# Substitutions in a nanobody against a bacterial response regulator domain

A tryptophan, side by side with a tyrosine on a helix, marks this site on a bacterial response regulatory domain-containing protein. The binder is a nanobody. All structures and outcomes here are computed, and none has been confirmed by experiment.

Target: MASTNSPYLLVVEDSDEDFEALNRVLGRHCEIEVPLRRCYDGDEALDFLYHKGDYAETETIGPPSLILLDLNMPGSNGREVLQQLKQDEQLRVIPVVVFTTSSNPKDIETCYRHGANSYLIKPMKVQQLKSSVCQLLNYWFGVTTLPETALSATALKRSA

Starting nanobody: QVQLQESGGGLVQAGGSLRLSCVASGRSISTDPMVWFRQAPGKERKFVAAIFLSLPIYAESVKGRFTISRDNAKNTVHLQMNSLKPEDTAVYYCHSTSMRGADQYWGKGTQVTVSS

The predicted pose of the binder on its target:
């Protein structure tokens, strides 16, 4: 099945306040516009990624280019979501940035051991949030690949 | 054929400093998360510090004393360890996960021994 894939960011976040703060930074302060999709917990995120449950008829939506994942959500454990994604042969290639209130060293250790690409601790100062999120967007969504000088080489390096 | 090679360990007195290096071969690490772990004798391997792009994070026990950095031109990540304590005695391991393949790579480790 060919994926109809416009790049997008999947945000797994149960807090409306945290989501709106992030959404505001993405829409107003970064150089690149990235479509967002939100899941409210880990079970919804897994249903979306596997095209199950309420998402059974979304098979034509390709995988996200990046997942921002909160660890602490009601009903499902983001730690288990990360582990399941990184053990899956198809989904393990999707980069995951953990964005969470947890500063627990065990959480940080476990996430990096399971292949998380970064770990960002909430709350952070607004300027730090802007610089970190925009840096991730520029890297993952290809602002640095828009100049034509290194487009093909950069694309190969990112998939490696 | 990715290989990670640590160096810079040794014996040092409490209060001293060491600088660890991890050199990667077989591919560029400029876009990979690079992580230091340590393992004291008889204990489980524990997180020390990590860096992705320019975003470092530290274990609370080393914050303010250790600094992680990367030198992408030399395909190397460093751990500057200052104000060393006997509790820092361990084998230090460099670790990376490839960005898209989720393959994990470990170095062989370098011994750090801090005498009181």
């Amino acid at each position: 099945m060919a994926s109809t894939n416009s790049p997008y960011l999947l945000v797994v976040e149960d807090s409306d306040e945290d989501f709106e703060a992030l959404n505001r930074v993405l829409g107003r302060h970064c150089e690149i516009e990235v479509p967002l999709r939100r899941c409210y917990d880990g079970d919804e995120a897994l249903d979306f990624l596997y095209h199950k449950g309420d998402y059974a008829e979304t098979e034509t939506i390709g995988p996200p280019s990046l997942i921002l994942l909160d660890l602490n959500m009601p009903g499902s454990n983001g730690r288990e979501v990360l582990q399941q994604l990184k053990q899956d042969e198809q989904l393990r290639v999707i980069p995951v940035v953990v964005f969470t209130t947890s500063s627990n060293p065990k959480d940080i250790e476990t996430c990096y051991r399971h292949g998380a690409n970064s770990y960002l601790i909430k709350p952070m100062k607004v300027q730090q949030l802007k610089s970190s999120v925009c840096q991730l967007l520029n890297y993952w969504f290809g602002v640095t690949t828009l100049p034509e000088t290194a487009l093909s080489a950069t694309a190969l390096k990112r998939s490696a | 054929q990715v290989q990670l090679q640590e160096s810079g360990g040794g014996l040092v007195q409490a209060g001293g400093s060491l600088r660890l290096s991890c050199v990667a071969s077989g591919r560029s690490i400029s876009t990979d998360p690079m992580v230091w772990f340590r393992q004291a004798p008889g204990k489980e391997r524990k997180f020390v510090a990590a860096i992705f792009l320019s975003l470092p994070i530290y274990a609370e026990s080393v914050k303010g004393r250790f600094t992680i950095s990367r030198d992408n031109a030399k395909n190397t990540v460093h751990l500057q360890m200052n104000s060393l304590k006997p509790e820092d005695t361990a084998v230090y391991y460099c670790h990376s996960t490839s960005m898209r393949g989720a393959d994990q790579y470990w170095g062989k480790g370098t011994q750090v021994t801090v005498s009181s």

Numbering is sequential along each chain and follows no antibody scheme. Every substitution is in the nanobody. Each mutant is made from and compared with the template, the best design so far, which stays unchanged unless stated.

## L to H at position 53

L53, in CDR2, packs against the target's Y139. How does histidine here change affinity?

Prediction: It probably lowers it. No reliable binding pose emerges, perhaps because a polar ring is a poor stand-in for leucine's hydrophobic surface.

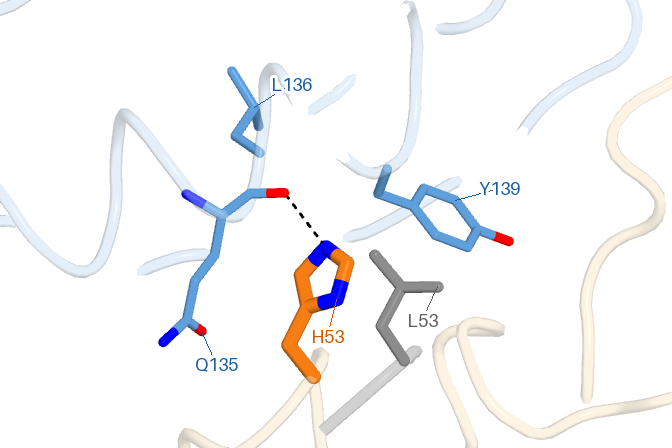
L to H at position 53 near Q135, L136 and Y139, with the old side chain gray, the new one orange and target residues blue. Throughout, dashed lines are the polar contacts of just the one model drawn; the text follows the consensus of the predictions, so the two can differ.

## P to A at position 33, G to S at position 101

P33, in CDR1, rests on target Y112 and N117, while G101, in CDR3, grazes R92 and V93. Is this pair harmful or helpful?

Prediction: Neither, apparently. Both new residues are small and keep the same contacts, although the nanobody's S54 loses a backbone hydrogen bond to target Q135.

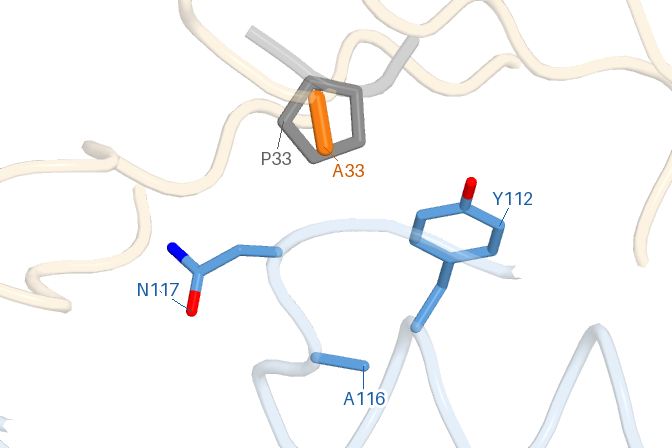
P to A at position 33, with target Y112, A116 and N117.

## R to L at position 27

R27, in CDR1, has no lasting contact with the target. Would leucine count as an affinity-maturing substitution?

Prediction: No, it erodes affinity. The mutant's placement becomes uncertain, which the contacts do not explain.

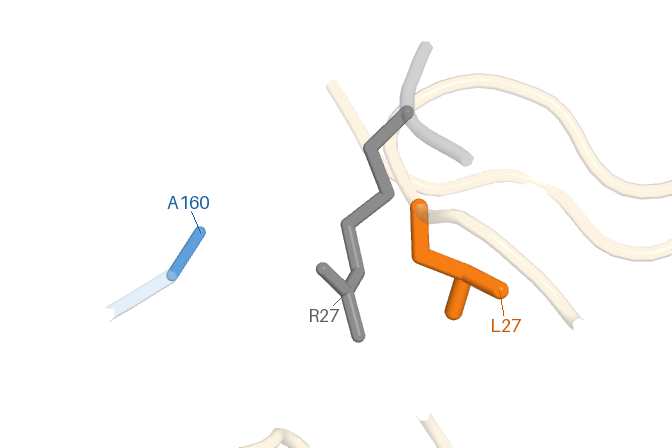
R to L at position 27, overlaid on the template's pose near target A160.

## L to K at position 53

L53 lies against target Y139. Should lysine here go into an affinity-maturation round?

Prediction: No; it seems to undermine binding. As with histidine, no convincing complex forms, suggesting that this contact suits a nonpolar side chain.

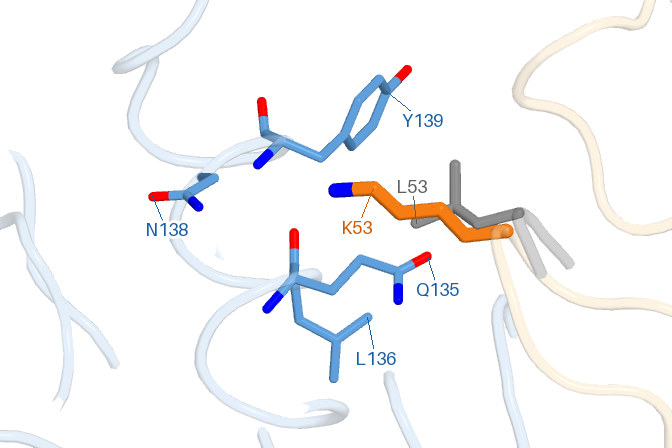
L to K at position 53, overlaid on the template's pose near target Q135, L136 and Y139.

## F to E at position 52, L to I at position 55

In CDR2, F52 packs on target N117, S118, L136 and W140, and L55 brushes S118, L120, S132, Q135 and L136. Is the mutant weaker or stronger?

Prediction: Weaker, with no dependable pose. Burying a charge beside L136 and W140 is a plausible cause, but the isoleucine may contribute.

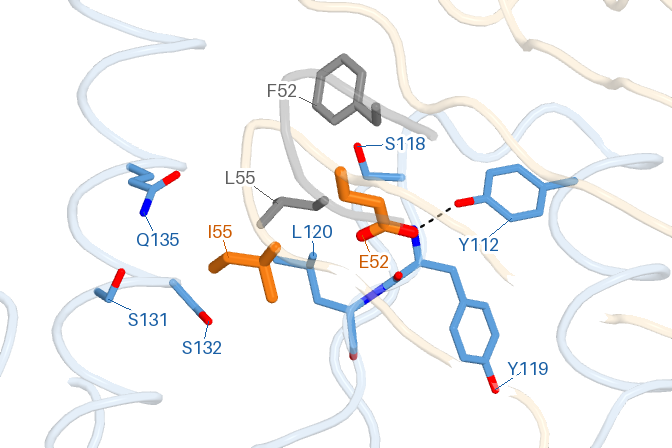
F to E at position 52 and L to I at position 55, with target Y112, S118, L120 and Q135.

## P to I at position 33, S to N at position 54

P33 touches target Y112 and N117; S54, in CDR2, hydrogen-bonds to Q135 through both backbone and side chain. How would this mutant fare against the template?

Prediction: Likely worse. Its pose is unresolved. Both replacements are larger, and either might crowd a close fit.

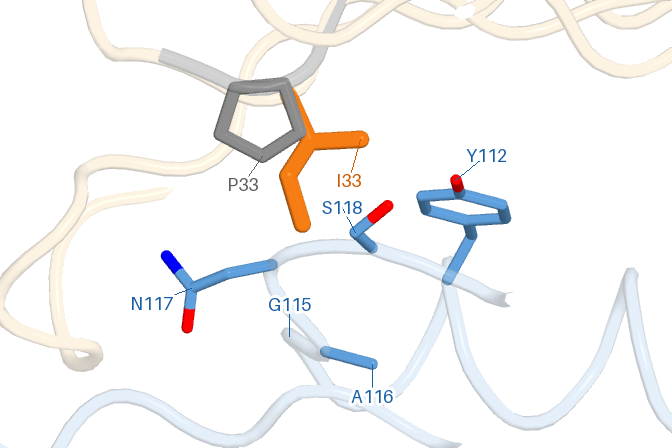
P to I at position 33, overlaid on the template's pose near target Y112 and N117.

## I to M at position 57, M to E at position 99

I57, in CDR2, contacts target I108, Y119 and I121. M99, in CDR3, leans on Y139 and W140. How does the pair change affinity?

Prediction: It probably raises it, and this mutant becomes the template. M57 keeps the same partners. E99 still packs on W140 and adds hydrogen bonds to Y139 and, through backbone, N117, while the nanobody's F47 gains contact with Y112. The new bonds may explain the gain, though the substitutions are not separated here.

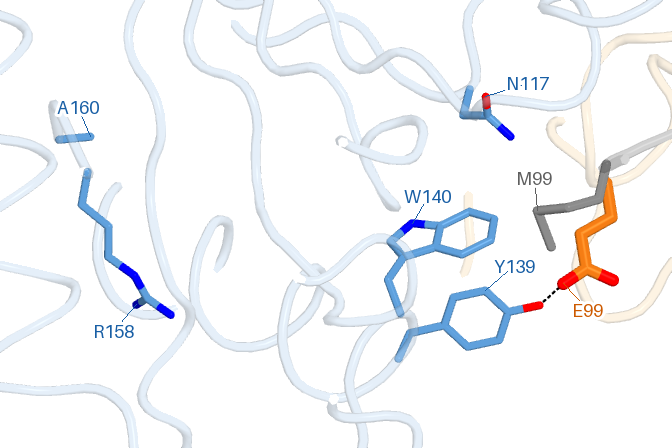
M to E at position 99, with target N117, Y139, W140 and R158.

## R to I at position 100, G to S at position 101

In CDR3, R100 packs on target V93, and G101 skims K86, R92 and G115. Are these substitutions harmful or helpful?

Prediction: Helpful, apparently, and both join the template. I100 only grazes V93, but S101 makes a backbone hydrogen bond to R92. Removing a positive charge near that arginine may also help; neither substitution can be credited alone.

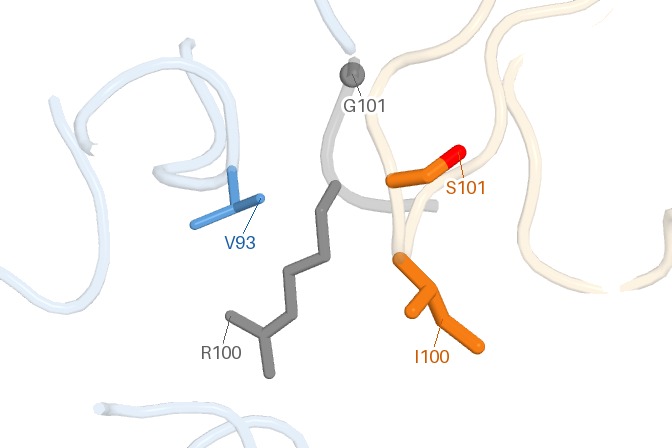
R to I at position 100 and G to S at position 101 near target V93, with the old binder overlaid on the new pose.

## A to W at position 102

A102, in CDR3, packs on target R92 and forms a backbone hydrogen bond with it. Would tryptophan mature affinity?

Prediction: No, it erodes affinity sharply. W102 still touches R92, but the hydrogen bond disappears. Despite new packing on Y112 and R113, the nanobody's F47 loses E109, and F52 and E99 stop packing on Y139. The bulky ring probably shifts the whole binder.

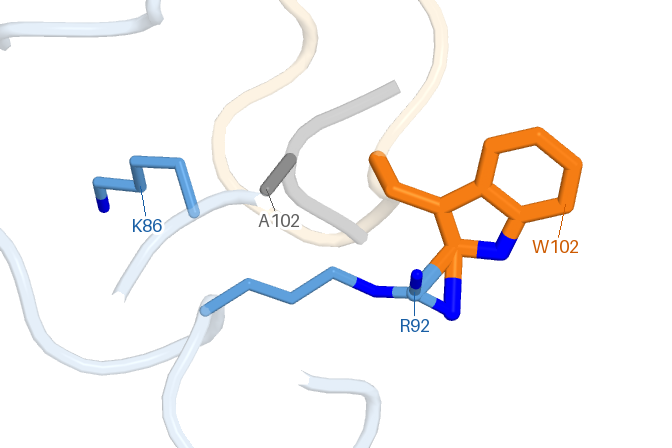
A to W at position 102, with target K86 and R92.

## P to R at position 33, E to Y at position 99

P33 now touches only target N117. E99 hydrogen-bonds to Y139 and W140 and forms a salt bridge with R158. Should this pair go forward?

Prediction: No; it seems to undermine binding severely. No credible pose remains. Arginine may be too long for its space, and tyrosine cannot reproduce the carboxylate's bonds.

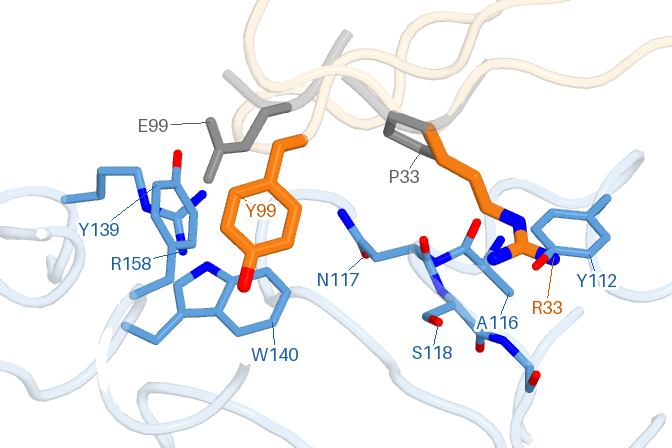
P to R at position 33 and E to Y at position 99, overlaid on the template's pose near target Y112, N117, Y139 and W140.

## L to I at position 53, L to G at position 55

L53 covers target Y139, and L55 now packs on S132, Q135 and L136. Is this mutant weaker or stronger?

Prediction: Much weaker, and it cannot be placed reliably. Glycine removes a packing side chain and may loosen CDR2, while isoleucine's different branching could also fit poorly.

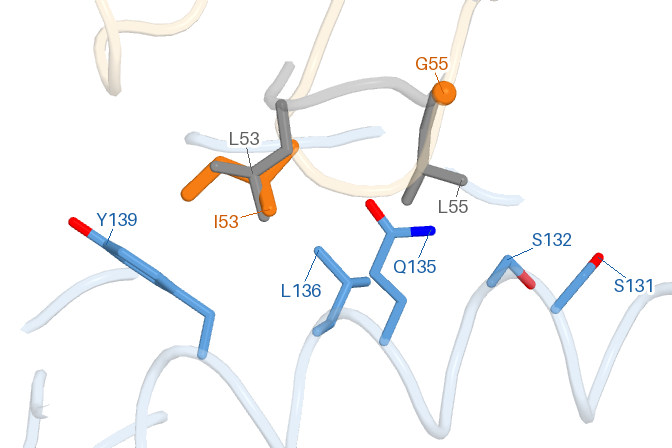
L to I at position 53 and L to G at position 55, overlaid on the template's pose near target S132, L136 and Y139.

## A to Y at position 50

A50, in CDR2, sits against target Y112. With tyrosine here, how would the nanobody compare with the template?

Prediction: Likely far worse. No well-defined complex forms. Alanine probably leaves room for the target's ring, which a second ring would take away.

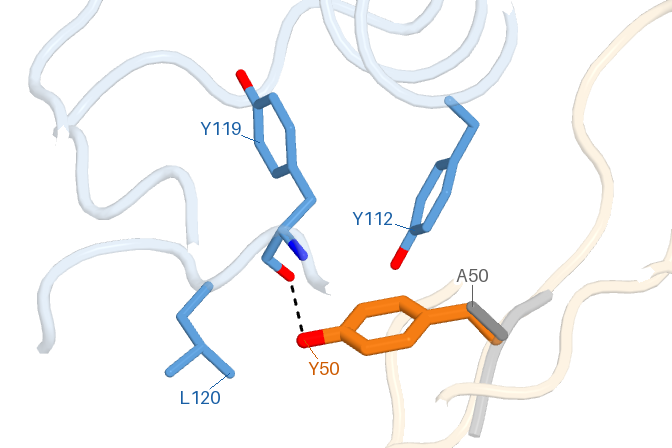
A to Y at position 50, with target Y112, Y119 and L120.

## V to D at position 35, Q to I at position 104

V35, in CDR1, packs on target Y112; Q104, in CDR3, hydrogen-bonds to the backbone of R113. How does this pair change affinity?

Prediction: It probably lowers it greatly. The pose becomes uncertain. Aspartate would put a charge against an aromatic ring, and isoleucine's side chain cannot hydrogen-bond, so either could be responsible.

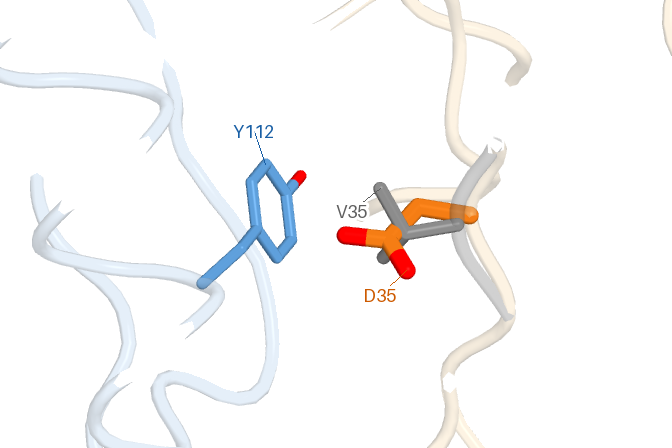
V to D at position 35, overlaid on the template's pose near target Y112.

## P to T at position 33

P33 rests against target N117. Is threonine harmful or helpful?

Prediction: Very helpful, apparently, and it enters the template. T33 packs on both Y112 and N117 and hydrogen-bonds to the N117 backbone, while the nanobody's E99 regains packing on W140. Threonine seems compact enough to fit while offering a hydroxyl that proline and alanine lack.

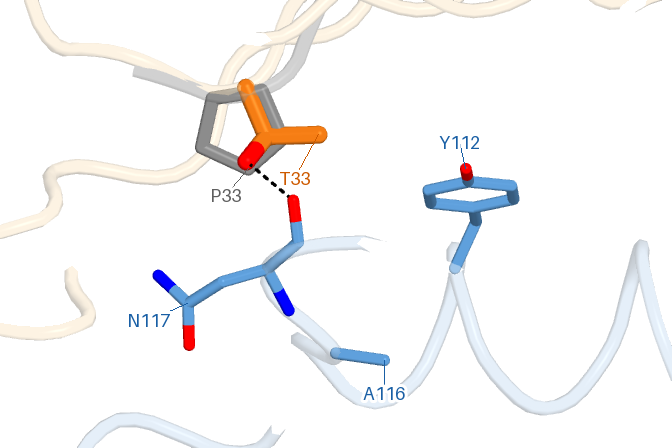
P to T at position 33, with target Y112, A116 and N117.

## E to Q at position 99

E99 both packs on and hydrogen-bonds to target Y139 and W140. Would glutamine be affinity-maturing?

Prediction: No, it erodes affinity. Q99 gives up both aromatic partners for a hydrogen bond to N117. The shape is nearly unchanged, so the carboxylate's ability to accept bonds from both residues probably matters.

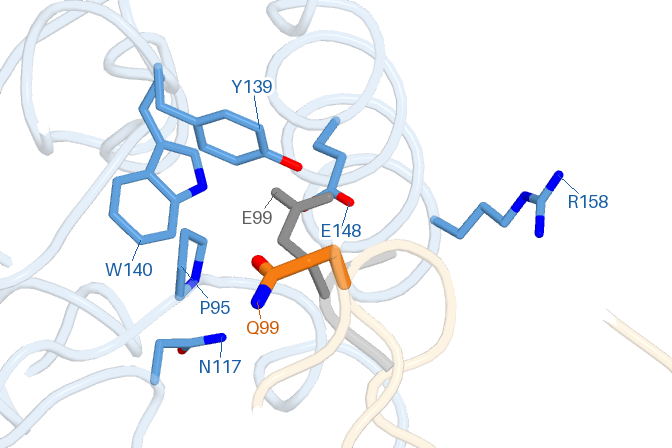
E to Q at position 99, with target N117, Y139, W140 and R158.

## L to Q at position 55, T to P at position 97

L55 lies on target S132, Q135 and L136; T97, in CDR3, touches G115. Should these substitutions be taken into maturation?

Prediction: No; they seem to damage binding badly. No trustworthy pose is found. Glutamine may spoil hydrophobic packing, or proline may distort the base of CDR3.

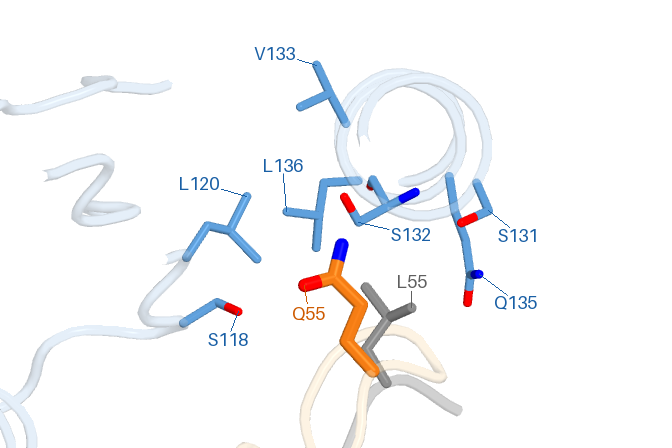
L to Q at position 55, overlaid on the template's pose near target S132, Q135 and L136.

## E to M at position 99, D to Y at position 103

E99 hydrogen-bonds to target Y139 and W140, and D103, in CDR3, forms a salt bridge with R92. Is the mutant weaker or stronger?

Prediction: Weaker. M99 and Y103 reach the same partners by packing alone. The nanobody's S101 also loses its bond to R92, and F52 its contact with Y139. Packing apparently cannot make up for the polar bonds, though each substitution's share is unknown.

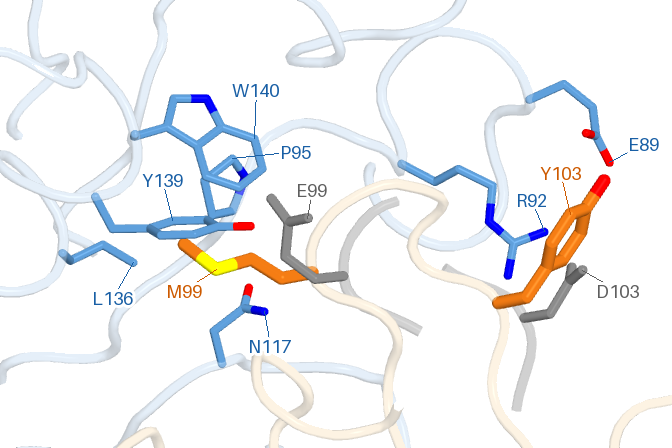
E to M at position 99 and D to Y at position 103, with target R92, Y139 and W140.

## F to Y at position 52

F52 nestles against target L136, Y139 and W140. How would tyrosine fare relative to the template?

Prediction: Likely far worse. Y52 hydrogen-bonds to W140 and packs on N117, S118 and L136, but leaves Y139. The nanobody's T31 also loses Y139, and E99 loses its bond to W140. The added hydroxyl appears to compete with E99 and displace the ring.

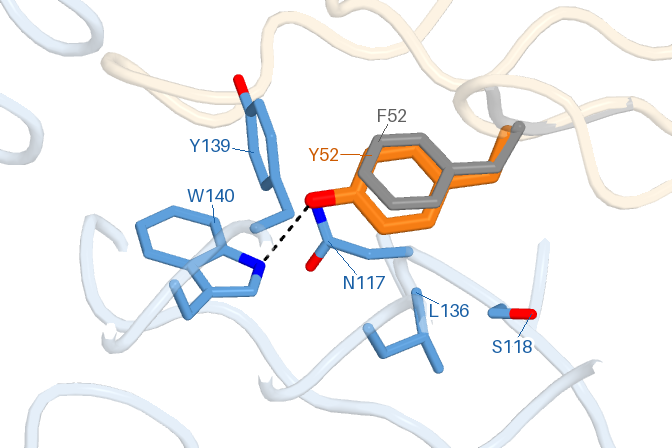
F to Y at position 52, with target N117, S118, L136, Y139 and W140.

## The best design

The best design carries T33, M57, E99, I100 and S101. It is predicted to bind far better than the starting nanobody, with a confidently modelled interface.

Final nanobody: QVQLQESGGGLVQAGGSLRLSCVASGRSISTDTMVWFRQAPGKERKFVAAIFLSLPMYAESVKGRFTISRDNAKNTVHLQMNSLKPEDTAVYYCHSTSEISADQYWGKGTQVTVSS

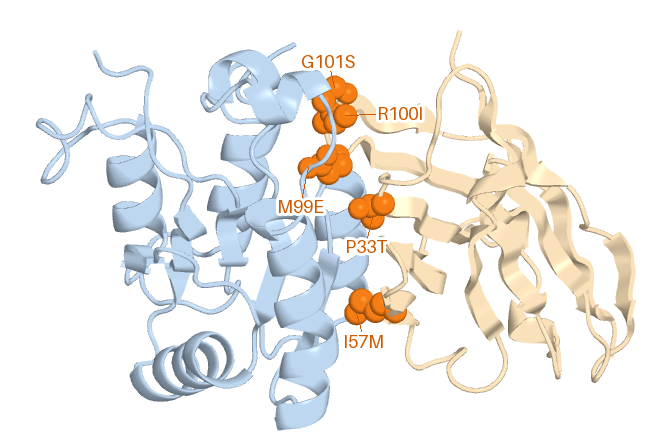
The final complex, with the target pale blue, the nanobody pale orange and side chains that differ from the start as orange spheres.

## What this target wants from a binder

Around target L136, Y139 and W140, the predictions favor hydrophobic packing from F52, L53 and L55, with E99 supplying hydrogen bonds to both aromatic residues. Near target Y112 and N117, they favor compact side chains: A50, V35 and especially T33, whose hydroxyl can reach the target backbone. Nanobody F47 and M57 extend the packing to I108. At target R92, they favor a small residue at 102, backbone hydrogen bonds from 101 and 102, and a salt bridge from D103.

They disfavor large rings at 50 or 102, histidine or lysine at 53, an added hydroxyl at 52 and loss of the carboxylate at 99. Leucine at 27 is also disfavored, so even a position without steady target contact may not be free to vary.